# Reading a Binder Interface on Ferrous Iron Transport Protein A

Target, ferrous iron transport protein A from Clostridium (possibly one domain of it): MQSLAKVQAGESCEIKWMFGNADVMNFLERYGIKEGSRIRVLGRVLDGLIIGNGKVRLALGDEVAERIQV

Starting binder, an 81-residue minibinder: NQQQQEAEEGENSMPGPIIFEKGGKTFMVPNRIPVGSPELAEKYFLMHKEAFEKKFAEAGVEFDEETEARIRRFVEALVEQ

## The site

The target is a small protein associated with iron uptake in bacteria. The binder sits where a helix, a set of strands and a loop meet. Val24, Phe27, Tyr31, Leu58 and Leu60 give this surface a greasy character, while Arg30, Arg57, Arg67, Asp47 and Glu63 supply charge. The binder approaches with its first two strands and its third helix.

Every structure and every effect described here is a model's prediction, and none has been checked at the bench. Each step makes mutations in the parent, meaning the best design so far. Try to guess each result before reading it.

## Strand 1 and helix 3

Step 1: What do Ile18Ala/Ile19Thr do to the middle of strand 1? In the parent, the binder's Ile18 rests on the target's Ala59. Its neighbor Ile19 reaches Val24, Leu60 and Val64, and its backbone hydrogen-bonds with the backbones of Ala59 and Gly61.

Result: The pair is expected to hurt, and the parent stays. Ala18 still meets Ala59, and Thr19 keeps both backbone bonds, but its side chain loses all three greasy partners. Threonine is smaller and more polar than isoleucine, which probably suits this pocket less.

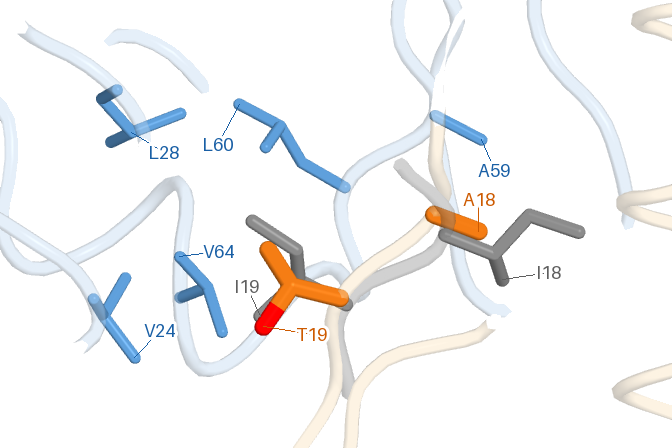
Close-up of Ile19Thr and Ile18Ala, with the old side chains gray, the new ones orange and the target's Val24, Leu28, Ala59, Leu60 and Val64 blue. These views use one predicted model apiece and draw its polar contacts as dashes; the description keeps to bonds found in a majority of the models.

Step 2: How does the interface respond to Glu21Thr/Leu78Phe? The binder's Glu21 lies against the target's Glu63, bonds to it through its own backbone, and forms a salt bridge with Arg67. Leu78, on helix 3, covers Ile50, Arg57, Leu58 and Ala59, and its backbone hydrogen-bonds to Arg57.

Result: This combination is expected to hurt, so it is set aside. Phe78 touches the same four residues but loses the backbone bond. Thr21 stays hydrogen-bonded to Glu63, yet it has no charge to offer Arg67, a likely part of the cost.

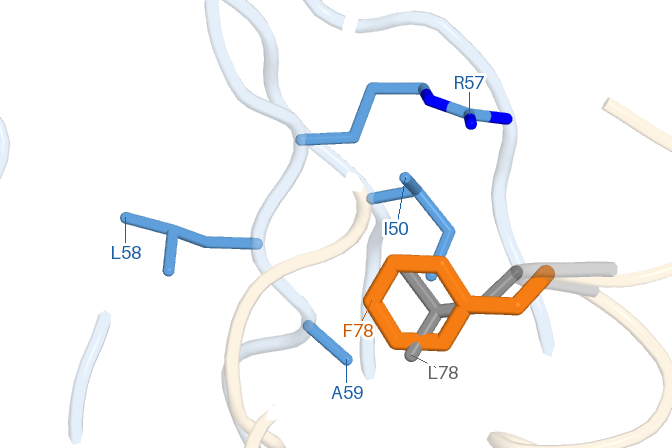
Close-up of Leu78Phe beside the target's Ile50, Arg57, Leu58 and Ala59.

Step 3: What if helix 3 trades bulk between two positions, with Phe74Gly/Ala77Leu? The binder's Phe74 spreads over the target's Val45, Gly48, Ala59 and Leu60. Ala77 touches only Ile50.

Result: The trade is expected to hurt badly, and the parent is kept. Gly74 merely grazes Ala59, while Leu77 adds Val45 to its contact with Ile50. The likeliest reason is that glycine has no side chain to replace the lost aromatic ring.

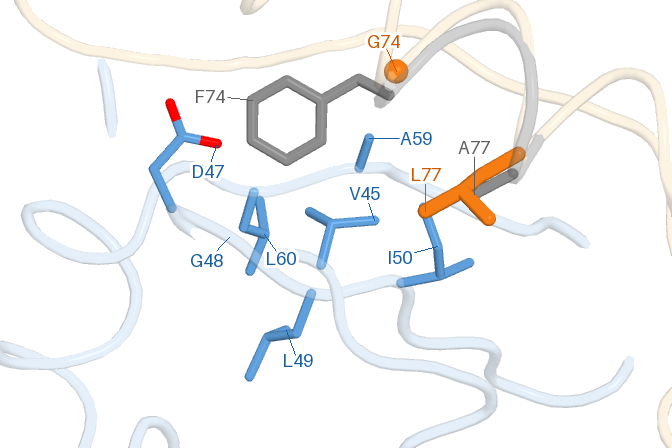
Close-up of Phe74Gly and Ala77Leu with the target's Val45, Asp47, Gly48, Leu49, Ile50, Ala59 and Leu60.

## The strand edges and the end of helix 3

Step 4: Can the start of strand 1 take a charge, in Pro17Glu/Ile33Leu? The binder's Pro17 sits on the target's Tyr31 and Leu58 and shares a backbone hydrogen bond with Ala59. Ile33, on strand 2, contributes a backbone bond to Arg57.

Result: Little change is expected, and the parent remains. Glu17 leaves Tyr31 and Leu58 for Phe27, while its backbone now bonds with both Arg57 and Ala59. Leu33 keeps its backbone bond. The extra backbone pairing may offset the lost greasy contact.

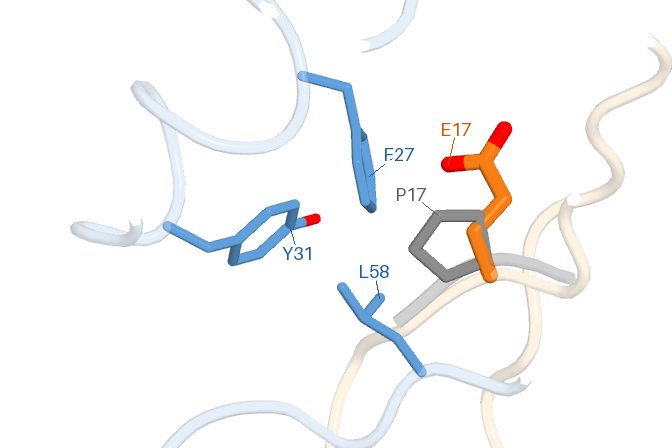
Close-up of Pro17Glu near the target's Phe27, Tyr31 and Leu58.

Step 5: What follows from Phe20Tyr/Gln81Trp? The binder's Phe20 only skims the target's Gly61, Glu63 and Val64. Gln81, just past helix 3, rests on Leu42 and Ile50.

Result: These mutations are expected to hurt badly and go no further. Trp81 swaps Leu42 for Gly43 and holds on to Ile50, while Tyr20 still skims Glu63 and Val64. Such small shifts do not explain so large a loss.

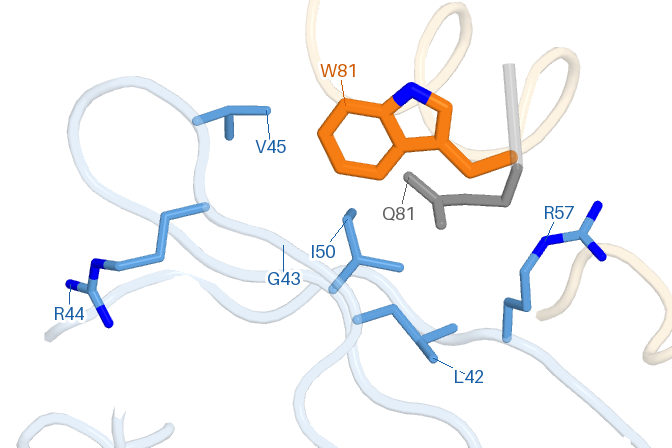
Close-up of Gln81Trp with the target's Leu42, Gly43, Arg44, Val45, Ile50 and Arg57.

Step 6: What do Pro17Val/Glu21Ala do along strand 1? Pro17 still lies on the target's Tyr31 and Leu58, with its backbone paired to Ala59. Glu21 still holds Arg67 through a salt bridge and Glu63 through its backbone.

Result: The pair is expected to help, and it becomes the new parent. Val17 rests on Phe27, and its backbone pairs with Arg57 and Ala59. Ala21 keeps its place at Glu63 but gives up the salt bridge. Glu17 gained the same backbone pairing without a net benefit, so valine's greasy side chain may matter here, though the two mutations are not separated.

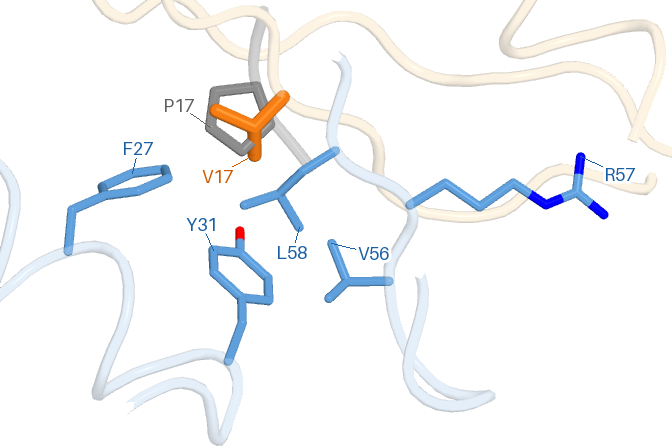
Close-up of Pro17Val with the target's Phe27, Tyr31, Val56, Arg57 and Leu58.

Step 7: Does strand 1 profit from Met14Asn/Val17Phe? In this parent, the binder's Met14 touches the target's Lys55, Val56 and Arg57. Val17 leans on Phe27 and is backbone-paired with Arg57 and Ala59.

Result: The expected effect is close to nil, and the parent stands. Asn14 keeps its neighbors and adds a side-chain hydrogen bond to the backbone of Val56. Phe17 reaches Phe27, Tyr31, Val56 and Leu58. Losing methionine's greasy surface may cancel some of these gains.

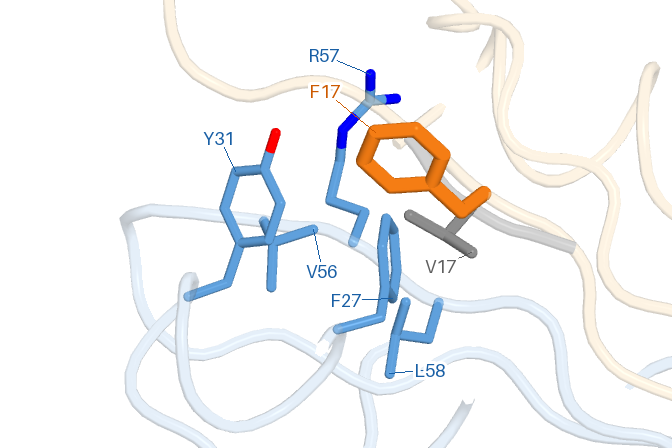
Close-up of Val17Phe with the target's Phe27, Tyr31, Val56, Arg57 and Leu58.

Step 8: How does the parent take two charges, in Ala21Glu/Ala77Lys? The binder's Ala21 sits on the target's Glu63 and bonds to it through its backbone. Ala77 lies against Val45 and Ile50.

Result: Together they are expected to help, and both are carried forward. Glu21 regains its salt bridge with Arg67, a natural match of opposite charges. Lys77 touches the same two residues as alanine did. The salt bridge is a plausible contributor, but the shares cannot be divided.

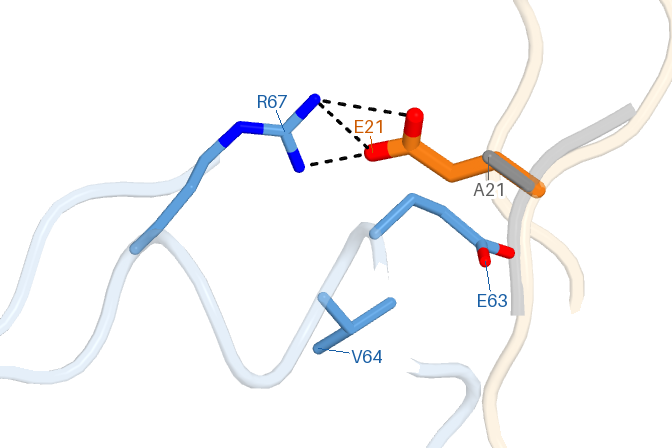
Close-up of Ala21Glu with the target's Glu63, Val64 and Arg67.

## Across the greasy center

Step 9: What happens with Ile18Ala/Phe74Asp? The binder's Ile18 covers the target's Ala59, and Phe74 spans Val45, Gly48, Ala59 and Leu60.

Result: A severe loss is expected, and the parent is unchanged. The model does not settle on a dependable arrangement, so no new contacts can be described. A charged aspartate probably fits poorly where an aromatic ring met mostly greasy neighbors.

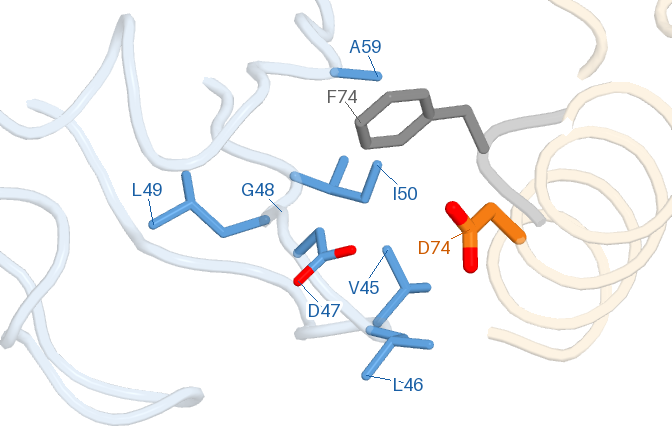
Close-up of Phe74Asp, with the variant laid onto the earlier design's pose, near the target's Val45, Leu46, Asp47, Gly48, Leu49, Ile50 and Ala59.

Step 10: How much depends on the side chains replaced in Glu21Pro/Met28Ala? The binder's Glu21 has its salt bridge with the target's Arg67 and its backbone bond to Glu63. Met28, on strand 2, fills space beside Val24 and Phe27.

Result: The design is expected to perform about as before, so the parent holds its place. Pro21 retains only its contact with Glu63, and Ala28 keeps Phe27 but not Val24. Elsewhere, the binder's Arg70 gains a salt bridge with Asp47, which may compensate for the losses.

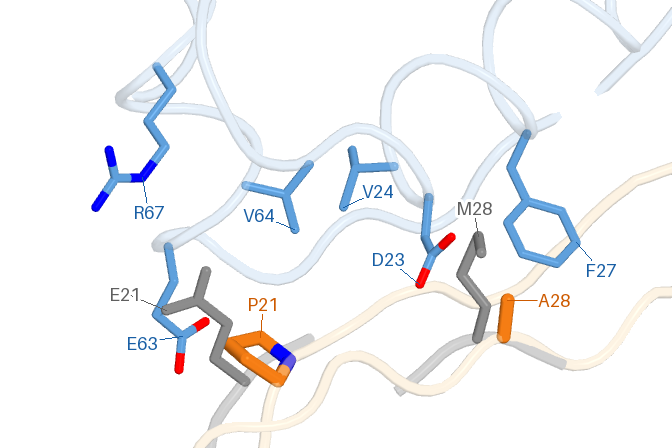
Close-up of Glu21Pro and Met28Ala with the target's Asp23, Val24, Phe27, Glu63, Val64 and Arg67.

Step 11: Is there room for larger rings, in Val17Trp/Ile19Phe? The binder's Val17 touches the target's Leu58, and its backbone pairs with Arg57 and Ala59. Ile19 reaches Val24, Leu60 and Val64 and pairs with Ala59 and Gly61.

Result: The larger rings are expected to hurt, and they are dropped. Trp17 meets Phe27, Tyr31 and Leu58. Phe19 gains Phe27 and Leu28 but loses Val64. All the backbone pairing survives, so the added bulk may simply fit less well, at one position or both.

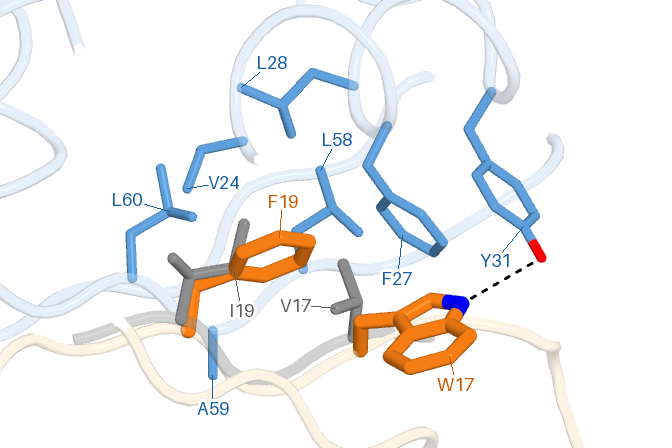
Close-up of Ile19Phe and Val17Trp with the target's Val24, Phe27, Leu28, Tyr31, Leu58, Ala59 and Leu60.

Step 12: What is the effect of Phe20Tyr/Arg73Lys? The binder's Phe20 lightly brushes the target's Gly61, Glu63 and Val64. Arg73, on helix 3, lies along Leu46.

Result: The pair is expected to hurt badly, leaving the parent in place. Tyr20 has no lasting contact with the target, and Lys73 just reaches Val45. Arg70 even gains a salt bridge with Asp47. The contacts do not account for the size of the drop.

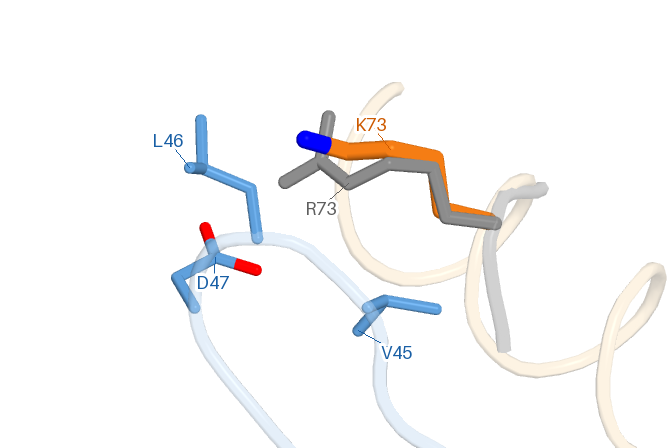
Close-up of Arg73Lys with the target's Val45, Leu46 and Asp47.

## Strand 2 and the outer helix

Step 13: What do Pro30Glu/Leu40Lys bring? The binder's Pro30, on strand 2, rests on the target's Phe27. Leu40, on helix 2, has no lasting contact with the target.

Result: An improvement is expected, and this design becomes the parent. Glu30 stays beside Phe27 while adding a salt bridge with the target's Arg30 and a hydrogen bond to Tyr31. Lys40 remains clear of the target. Pairing a negative charge with Arg30 is a likely reason, though Leu40Lys may also contribute.

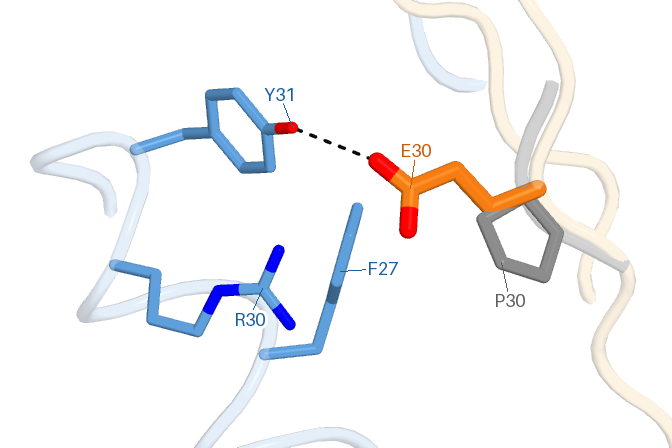
Close-up of Pro30Glu with the target's Phe27, Arg30 and Tyr31.

Step 14: Do His48Tyr/Glu50Lys matter from helix 2? Neither of these binder residues has a steady contact with the target.

Result: Almost no difference is expected, and the parent continues. Tyr48 and Lys50 also stay away from the target. A few contacts shift elsewhere, including a new salt bridge from Arg73 to Asp47. Distance from the interface probably explains the small effect.

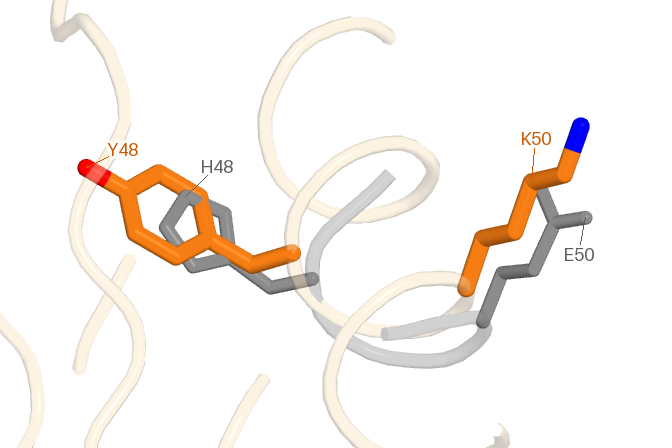
Close-up of His48Tyr and Glu50Lys, with no target residue near enough to be drawn.

## Strand 1 and helix 3, revisited

Step 15: What does Glu21Leu/Leu78Ala change? The binder's Glu21 bridges to the target's Arg67 and bonds to Glu63 through its backbone. Leu78 covers Ile50, Arg57 and Ala59, with a backbone bond to Arg57.

Result: The pair is expected to hurt, and neither mutation is kept. Leu21 retains its place at Glu63 but cannot form the salt bridge. Ala78 keeps Ile50 and the backbone bond, but its shorter side chain no longer covers Arg57 or Ala59. Either loss could contribute.

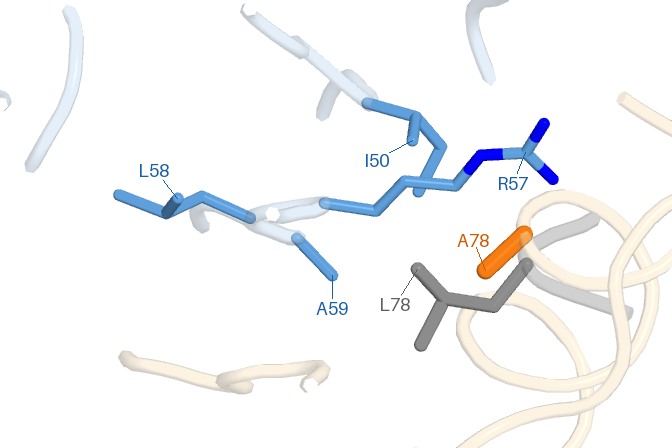
Close-up of Leu78Ala with the target's Ile50, Arg57, Leu58 and Ala59.

Step 16: How do Phe20Ile/Val35Ala behave? The binder's Phe20 skims the target's Gly61, Glu63 and Val64, while Val35, in a loop, rests on Arg57.

Result: They are expected to hurt, and the parent is retained. Ile20 skims the same three residues, and Ala35 has only a faint touch on Arg57. Met14 and Val17 pick up contacts elsewhere, so the interface offers no clear explanation.

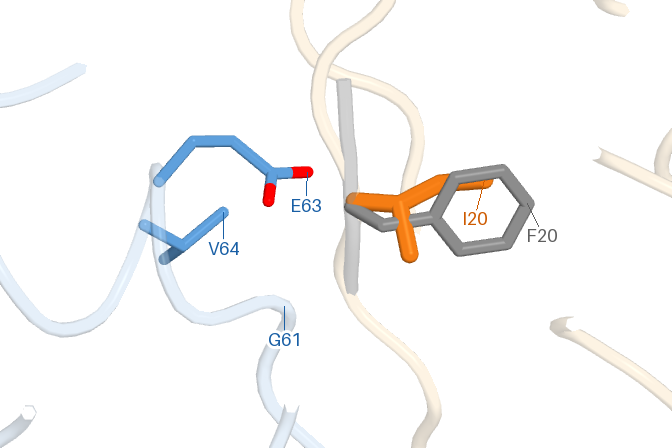
Close-up of Phe20Ile with the target's Gly61, Glu63 and Val64.

## The whole interface

The best design is the parent set in Step 13. It differs from the start by Pro17Val, Pro30Glu, Leu40Lys and Ala77Lys, and it is predicted to be far better than the starting binder.

Final binder: NQQQQEAEEGENSMPGVIIFEKGGKTFMVENRIPVGSPEKAEKYFLMHKEAFEKKFAEAGVEFDEETEARIRRFVEKLVEQ

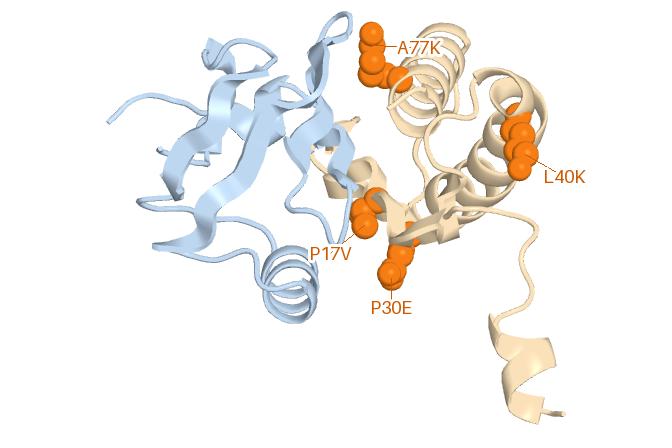
The whole final complex, with the target pale blue, the binder pale orange and the side chains that differ from the start shown as orange spheres.

## What this target wants from a binder

The predictions favor a greasy center framed by matched charges. On helix 3, position 74 calls for a large aromatic side chain: both glycine and aspartate appear in badly losing pairs. Position 78 seems to want leucine, since phenylalanine and alanine both sit in losing pairs. On strand 1, isoleucine looks best at position 19, where neither threonine nor phenylalanine comes out ahead. Isoleucine also looks sensible at 18, although alanine was tried there only alongside other mutations.

At position 17, a mid-sized greasy residue such as valine is favored. Phenylalanine brings no clear gain, and tryptophan appears in a losing pair. Around the rim, glutamate at position 30 can answer the target's Arg30, and glutamate at 21 can answer Arg67. The case for 21 is softer, because alanine and proline there each appear in pairs that do not lose. Lysine is acceptable at 77, but its own benefit is unproven.

Position 20 deserves caution. Every pair that replaces its phenylalanine is expected to hurt, although the residue hardly meets the target and its partners may share the blame. Above all, avoid emptying or charging the greasy center, and do not assume that more contacts mean a better binder.